The target is RelE/StbE, an mRNA interferase from Pseudomonadota. Its sequence, which may be one domain of the protein, is: MVALGYVTPMKQVTYTRAAIKTLRRMPANVSVRIVEKVNAYAADPASQANNVTALSGREGIRLRVGDWRVIMDDGTVLAVLEIGPRGGIYK

The binder is a nanobody, and it starts as: QVQLVESGGGLVQAGGSLKVSCAASGRDFDMLNMAWFRQAPGKEREFVSGITFFDGPKYADSVKGRFTISRDNTKNTVSLQMDSLKPEDTAVYYCAASSYVNLDLSPPSQYEYWGQGTQVTVSS

Structure prediction before any mutation:
């Protein structure tokens, strides 16, 4: 049996209804970029280290994507809880 | 949970058109990523088309320009309009759904829910 060459599966990503609603209101290039960065974090959190901050006083993280902030719960599944403009959803 | 039921399969002449549909039961259809896969005898199940909650349609190269996926969140359906059909499009067509969003829609392992399939046969 040869186990070489397997790509490590990235963590599964889910979105709340609120996050989906926000994504649908964006231009497609913006929403795709946000999803790409969330998926990059899911595959390799270190790759996004400069864009991630732990939330204060609660479990979870905040991912910066340009002018947007993505609030996530990084558990067994990466759950995207909220998406909003900088300064609008959490400091 | 989600149940998926395909319909609309049948026999069609090469160059013809056919529309297959997938009815979903369950809650939160508008939060699901939907896809069509197909499987010809002796072949692996292959990705045909998908549509996510955030992004527009995706297509396998072999069907681009001929197939059109659409979803209707008020009727909880996803449909695949298949035009300019070829004999190599002959397969069982499966509807699939997932609440997960990953970079690659094409692996069948990305999908939590599957229909039982509908046969599409394209004769020369």
């Amino acid at each position: 049996m040869v186990a070489l060459g397997y790509v490590t599966p990235m963590k599964q990503v889910t979105y709340t209804r609120a996050a989906i609603k926000t994504l649908r209101r964006m231009p497609a290039n913006v929403s795709v970029r946000i999803v790409e960065k969330v998926n990059a974090y899911a595959a390799d959190p270190a790759s996004q280290a400069n864009n991630v901050t732990a939330l204060s006083g609660r479990e979870g993280i905040r991912l910066r994507v340009g002018d947007w902030r993505v609030i996530m719960d990084d558990g067994t599944v990466l759950a995207v809880l909220e998406i909003g403009p900088r300064g609008g959803i959490y400091k | 949970q989600v149940q998926l039921v395909e319909s609309g399969g049948g026999l069609v002449q090469a160059g013809g058109s056919l529309k297959v549909s997938c009815a979903a039961s369950g809650r939160d259809f508008d939060m699901l990523n939907m896809a069509w896969f197909r499987q010809a005898p002796g072949k692996e199940r292959e990705f045909v088309s998908g549509i996510t909650f955030f992004d527009g349609p995706k297509y396998a190269d072999s069907v681009k320009g001929r197939f059109t996926i659409s979803r209707d969140n008020t009727k909880n359906t996803v449909s695949l309009q298949m035009d300019s059909l070829k004999p190599e499009d002959t397969a069982v067509y499966y509807c699939a759904a997932s609440s997960y969003v990953n970079l690659d829609l094409s692996p069948p392992s990305q999908y939590e829910y599957w229909g039982q399939g509908t046969q599409v046969t394209v004769s020369s």

The site combines a helical surface of the target, from R17 to N39, with a neighbouring strand carrying V13 and Y15. Numbering runs sequentially along each chain rather than by an antibody scheme. All structures and binding outcomes here are computed, and none has been measured. Each step edits the running best, and edits are discarded unless described as kept.

Step 1. Binder F54, in CDR2, rests against target V32 and V35. Is F54L predicted to be neutral for binding?

Result: No, it is predicted to be detrimental. The variant has no reliable pose, so any explanation is tentative, but leucine may cover this nonpolar patch less well than a flat ring.

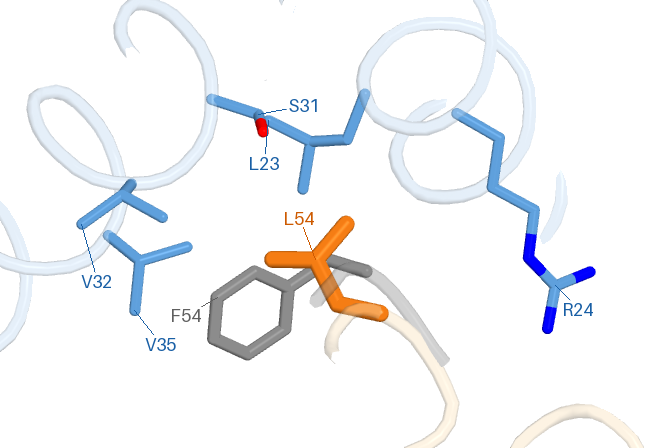
F54L near target L23, V32 and V35, with the old side chain gray, the new one orange and target residues blue. Here and below, any dashes link polar atoms that lie close in one sampled model; a bond that most other predictions lack is treated as absent in the text.

Step 2. Binder G56, in CDR2, makes no steady target contact. Should G56V be considered a predicted gain in binding?

Result: Yes, a large one, and G56V is kept. Valine packs against target A28 and V32, probably filling space that glycine leaves empty. The pose shifts: binder M31 trades target R17 for Y15, and binder V101 gains packing on V13 and a backbone hydrogen bond to N39. Binder D30 loses its salt bridge and hydrogen bond with target R24.

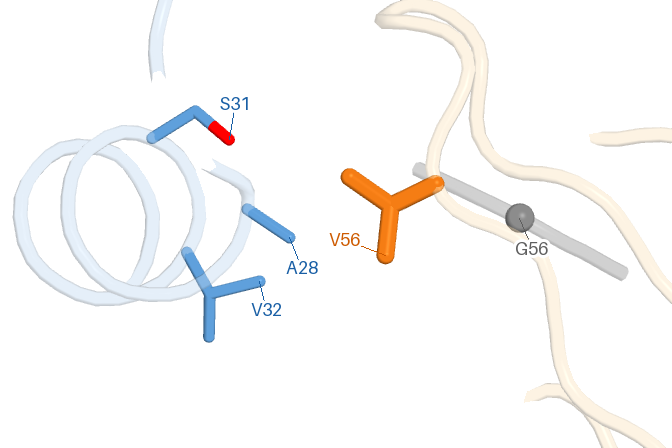
G56V beside target A28, S31 and V32.

Step 3. Binder F54 now touches target L23, S31, V32 and V35. In this setting, would F54L be expected to bind less well than the running best?

Result: Yes, far less well in the prediction. Leucine holds only L23, and as the pose shifts, binder V56 loses target A28 and V32. The ring seems to position its neighbour as well as making its own contacts.

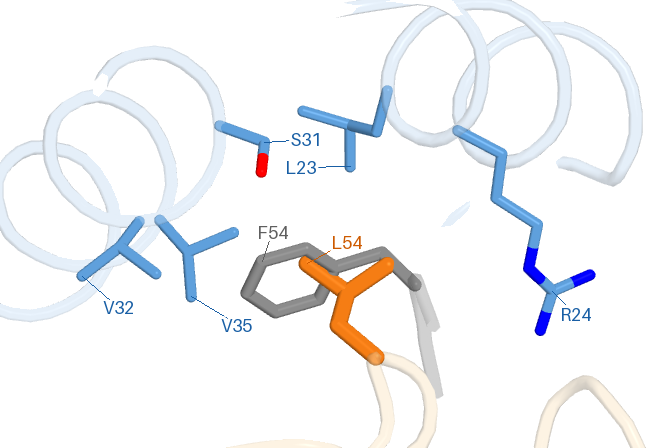
F54L with target L23, S31, V32 and V35.

Step 4. Binder F53, also in CDR2, lies against target Y15 and I20. Is the F53M version a better predicted binder than the running best?

Result: No, it is predicted to be far poorer. Methionine retains I20 and gains a backbone hydrogen bond to target R24, but loses Y15. The pose moves, and binder F54 slips off target V32. A flexible chain is probably a poor substitute for a ring against tyrosine.

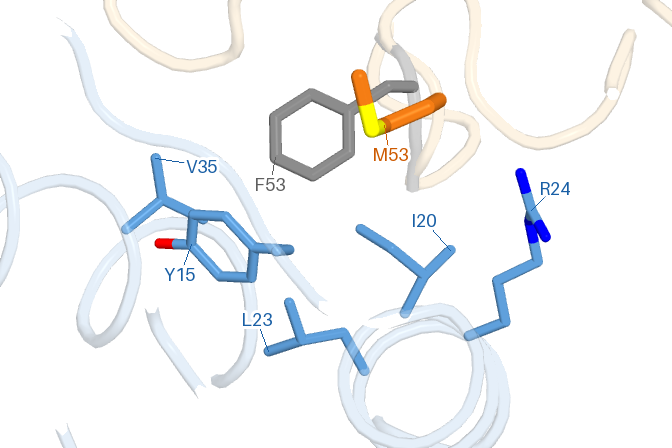
F53M with target Y15, I20 and R24.

Step 5. Binder F54 spans target L23, S31, V32 and V35. Is F54V a neutral change for modelled binding?

Result: No, it is highly detrimental in the model. Valine reaches only V35, the pose changes, and binder V56 leaves target A28. Valine is hydrophobic but apparently too short to bridge the patch.

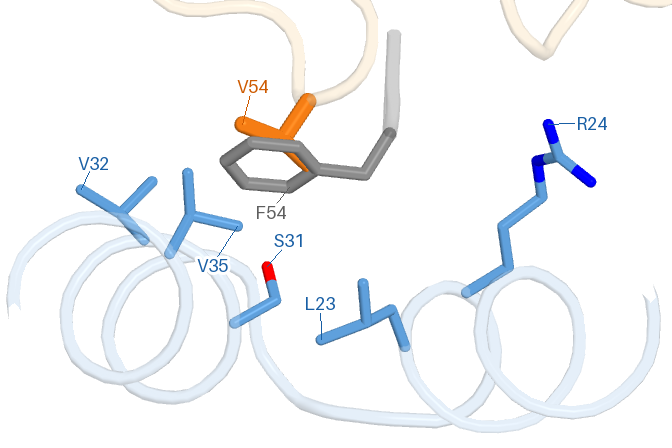
F54V near target L23, V32 and V35.

Step 6. Binder F54 covers the L23 to V35 patch, while V101, in CDR3, touches target V13 and makes a backbone hydrogen bond to N39. Should F54E + V101S count as a predicted gain?

Result: No, the prediction is a large loss, with no trustworthy pose. Burying glutamate among nonpolar residues is probably costly, although the two edits cannot be judged separately.

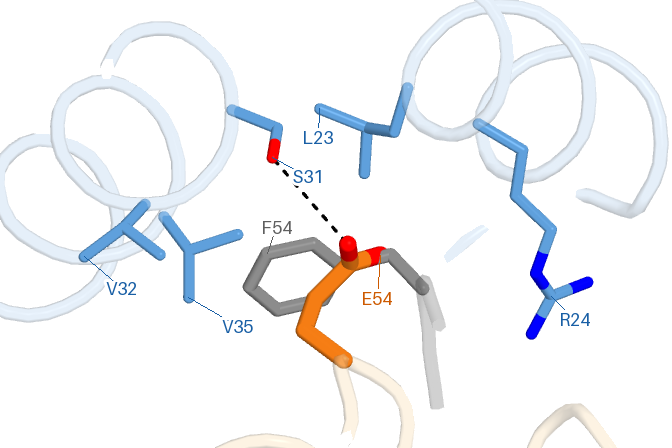
F54E near target L23, R24, V32 and V35.

Step 7. Binder V56 sits against target A28 and V32. Would V56I be expected to bind less well?

Result: Yes, predicted binding is weaker. Isoleucine touches the same residues, so the contacts do not explain the drop. Its extra carbon may fit awkwardly.

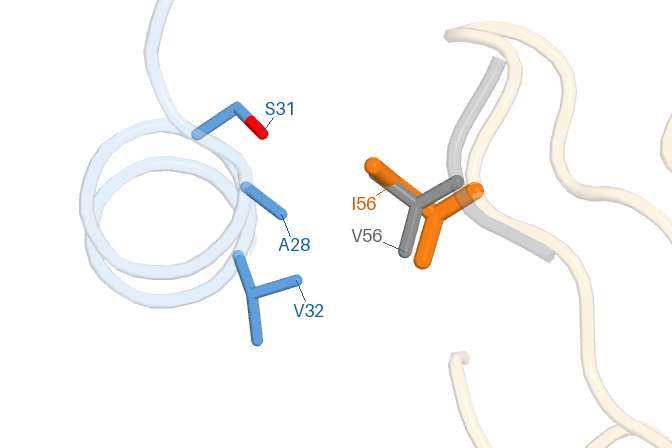
V56I beside target A28, S31 and V32.

Step 8. Binder M31, in CDR1, touches target Y15 and I20, and L103, in CDR3, touches V35 and E36. Does M31V + L103R make a better predicted binder?

Result: No, a much poorer one, and the model cannot place it confidently. Arginine could in principle pair with E36, but nothing shows that it does. Either edit could be disrupting the packing.

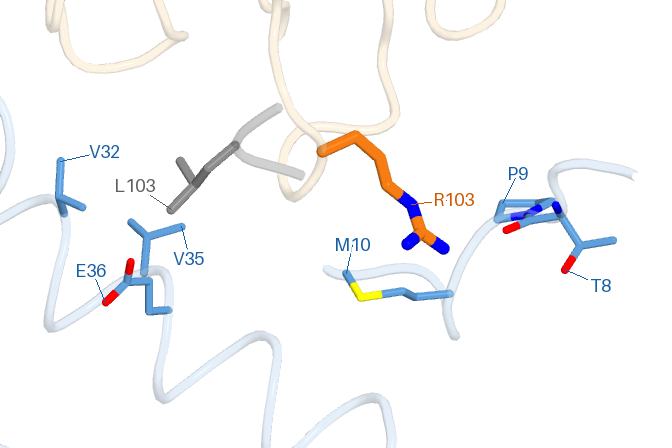
L103R, laid onto the earlier design's pose, near target M10, V35 and E36.

Step 9. Binder F54 and L103 share target V35, with F54 also touching L23, S31 and V32, and L103 touching E36. Is F54S + L103W predicted to be neutral?

Result: No, it is predicted to be very detrimental, and the pose is uncertain. Serine removes a ring that earlier steps suggest matters, so the loss says little about tryptophan at 103.

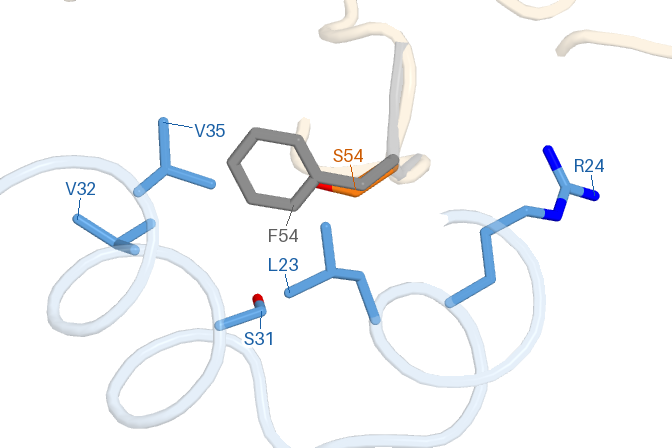
F54S, laid onto the earlier design's pose, near target L23, V32 and V35.

Step 10. Binder V56 meets target A28 and V32. Should V56S be considered a gain in computed binding?

Result: No, computed binding falls. Serine only grazes V32, and is probably too small and polar for this spot. Together with glycine and isoleucine, it suggests a narrow preference for valine's size and shape.

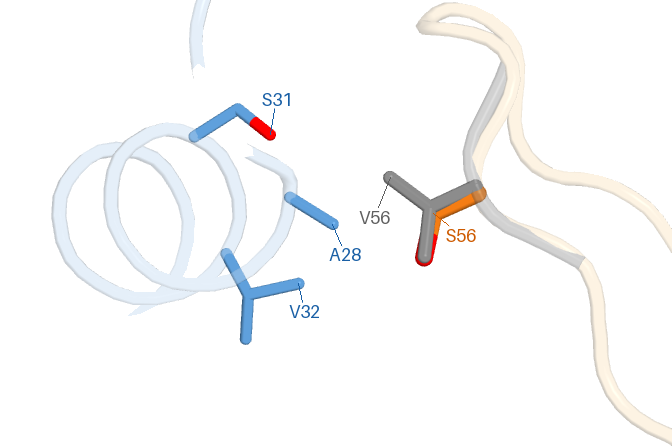
V56S beside target A28, S31 and V32.

Step 11. Binder F54 lies across target L23, S31, V32 and V35. Would F54W be predicted to bind less well?

Result: Yes, far less well in the model. Tryptophan retains these contacts and adds a hydrogen bond to S31, but binder V56 loses target V32 and binder V101 loses V13. The larger ring may prop the surfaces apart, so aromatic character alone seems insufficient.

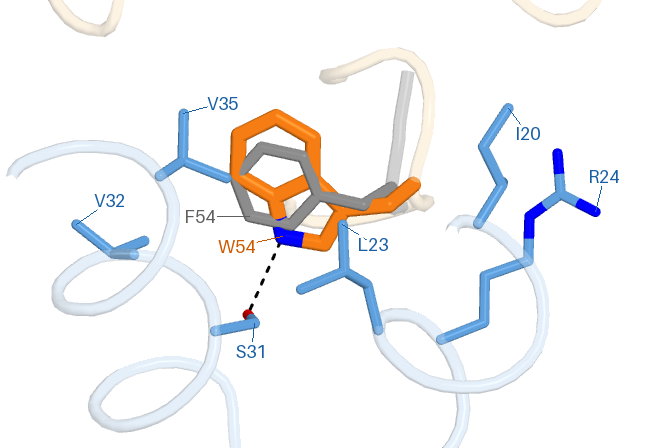
F54W with target L23, S31, V32 and V35.

Step 12. Binder F53 touches target Y15 and I20, next to F54 on the L23 to V35 patch. Is F53V + F54L a better predicted binder?

Result: No, it is far poorer in the prediction. Valine retains I20 and gains a backbone hydrogen bond to target R24, while leucine holds only L23. The pose shifts and binder V56 loses its packing. F54L alone does similar damage, so the share due to F53V is unclear.

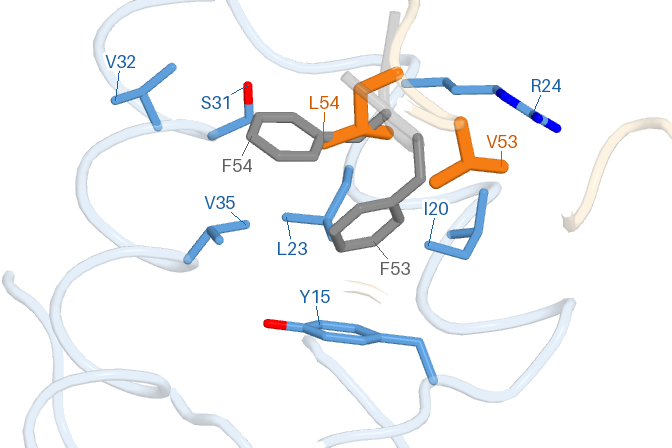
F53V + F54L with target Y15, I20, L23 and V35.

Step 13. Binder M31 rests on target Y15 and I20, and F54 on L23, S31, V32 and V35. Is M31L + F54M neutral for predicted binding?

Result: No, predicted binding drops sharply, and no dependable pose emerges. Both edits stay hydrophobic, which suggests that shape matters, though neither is tested alone.

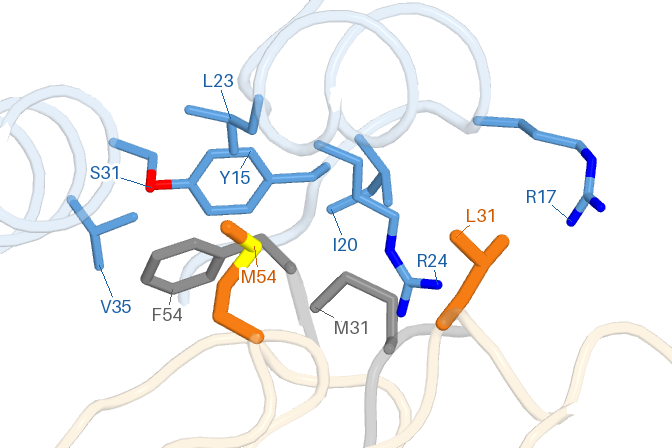
M31L + F54M near target Y15, I20, L23 and V35.

Step 14. Binder M31 contacts target Y15 and I20, while V101 contacts V13 and makes a backbone hydrogen bond to N39. Should M31K + V101T be considered a predicted gain?

Result: Yes, it gains predicted binding, and both edits are kept. Lysine packs along target R17 and I20 and hydrogen-bonds to the Y15 backbone, despite R17's nearby positive charge. Threonine, shaped like valine but bearing a hydroxyl, packs on Y15 and adds a hydrogen bond to N39 alongside the backbone one. Binder D30 and F53 regain backbone hydrogen bonds to target R24. Adding polar bonds while preserving packing may explain the gain, but neither edit can be credited alone.

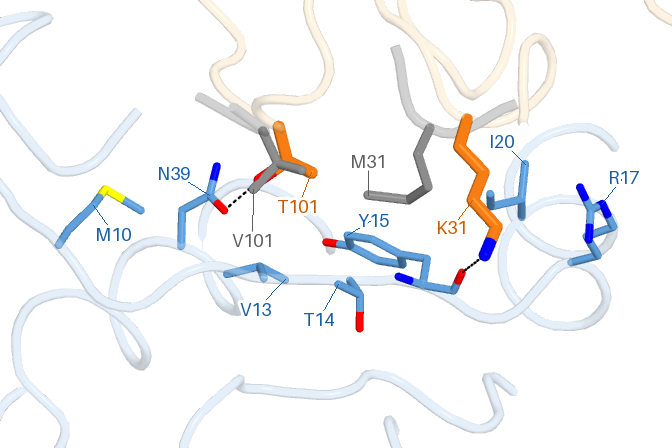
M31K + V101T with target V13, Y15, R17, I20 and N39.

Step 15. Binder D104 and S109, in CDR3, have no lasting target contact. Would D104E + S109L be expected to bind less well?

Result: No, about as well in the prediction. Glutamate finds no partner, while leucine reaches Y6 in a target loop. Binder K31 loses its Y15 bond and R17 packing, and D30 its R24 bond, perhaps offsetting the new contact.

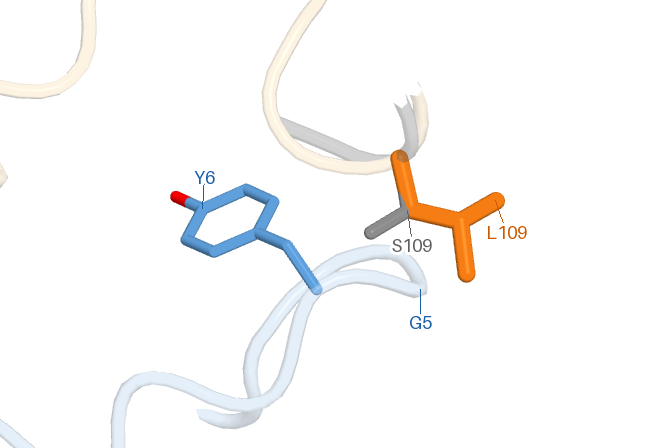
S109L near target G5 and Y6.

Step 16. Binder Q110, in CDR3, does not steadily touch the target. Is Q110I a better predicted binder?

Result: No, the two are predicted to be on par. Isoleucine also stays clear of the target. Binder K31 loses its bond to the target Y15 backbone, which suggests that this bond is not essential.

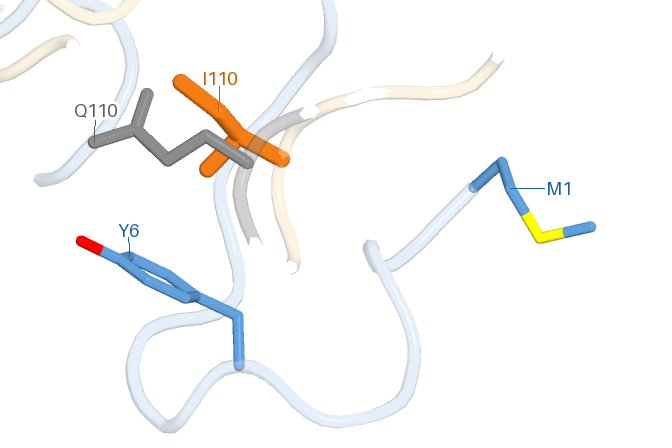
Q110I with target M1 and Y6.

Step 17. Binder Q110 sits outside the contact surface. Is Q110A neutral for computed binding?

Result: Yes, it is computed to be neutral. Alanine forms no steady contact either, so this side chain probably contributes little.

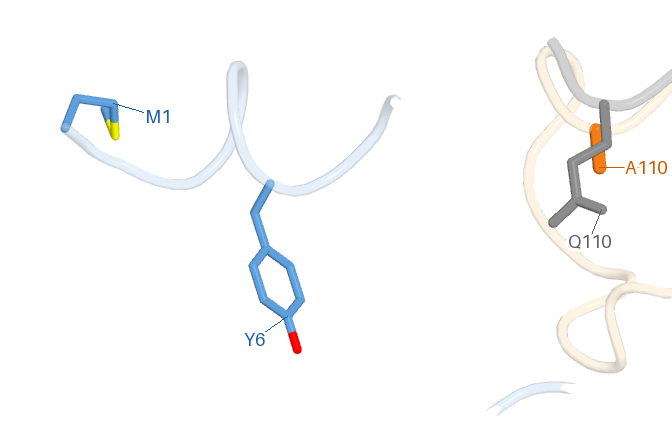
Q110A with target M1 and Y6.

Step 18. Binder L103 leans on target V35 and E36. Should L103I count as a predicted gain?

Result: No, predicted binding is about the same. Isoleucine touches the same residues, so this spot appears to accept either branching pattern.

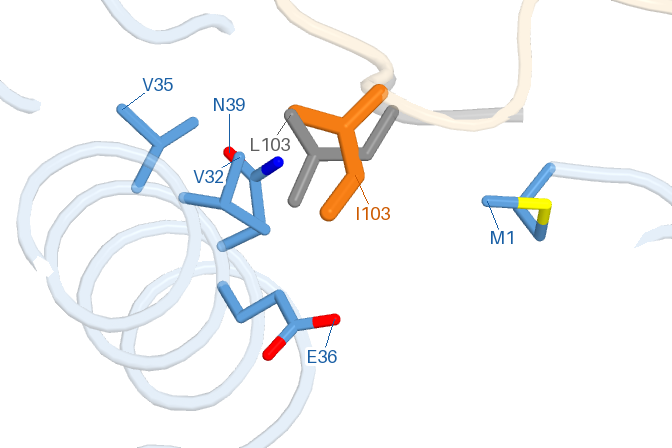
L103I near target V32, V35 and E36.

Step 19. Binder F53 packs against target Y15 and I20 and makes a backbone hydrogen bond to R24. Would F53I be expected to bind less well?

Result: Yes, far less well in the prediction, with no convincing pose. As with methionine, a nonaromatic side chain probably cannot replace the ring beside Y15.

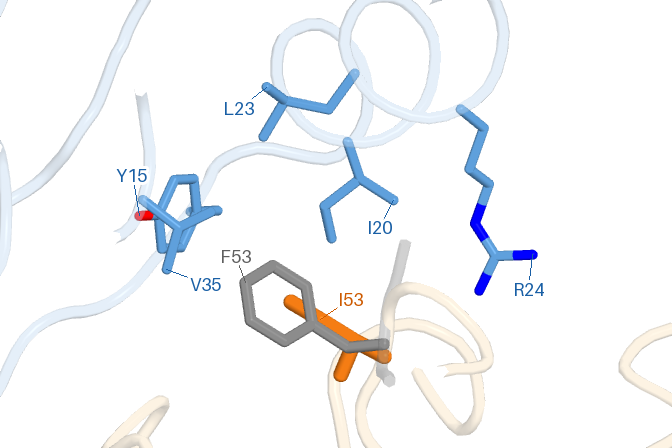
F53I near target Y15, I20 and R24.

The best design overall carries M31K + G56V + V101T. It has a confidently modelled interface and is predicted to bind far better than the start. Its sequence is: QVQLVESGGGLVQAGGSLKVSCAASGRDFDKLNMAWFRQAPGKEREFVSGITFFDVPKYADSVKGRFTISRDNTKNTVSLQMDSLKPEDTAVYYCAASSYTNLDLSPPSQYEYWGQGTQVTVSS

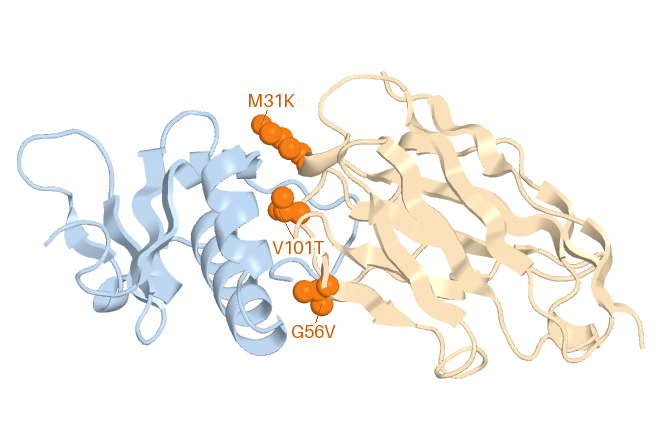
The final complex, with the target pale blue, the binder pale orange and side chains that differ from the start as orange spheres.

For this target, the predictions favor a closely fitted hydrophobic core in CDR2: phenylalanine at binder 53 against target Y15 and I20, phenylalanine at 54 across L23, S31, V32 and V35, and valine at 56 against A28 and V32. Leucine or isoleucine at binder 103 extends the packing to target V35 and E36.

Around that core, they favor binder K31 and T101 as a pair, combining packing with hydrogen bonds to the target's Y15 backbone and N39. Binder D28 and D30 form salt bridges with target R17, and binder D55 with R24, though no step tests these aspartates. Edits at binder 104, 109 and 110 offer no predicted gain. The predictions argue against trading either phenylalanine for a nonaromatic residue, enlarging 54 to tryptophan, or making 56 smaller or larger than valine.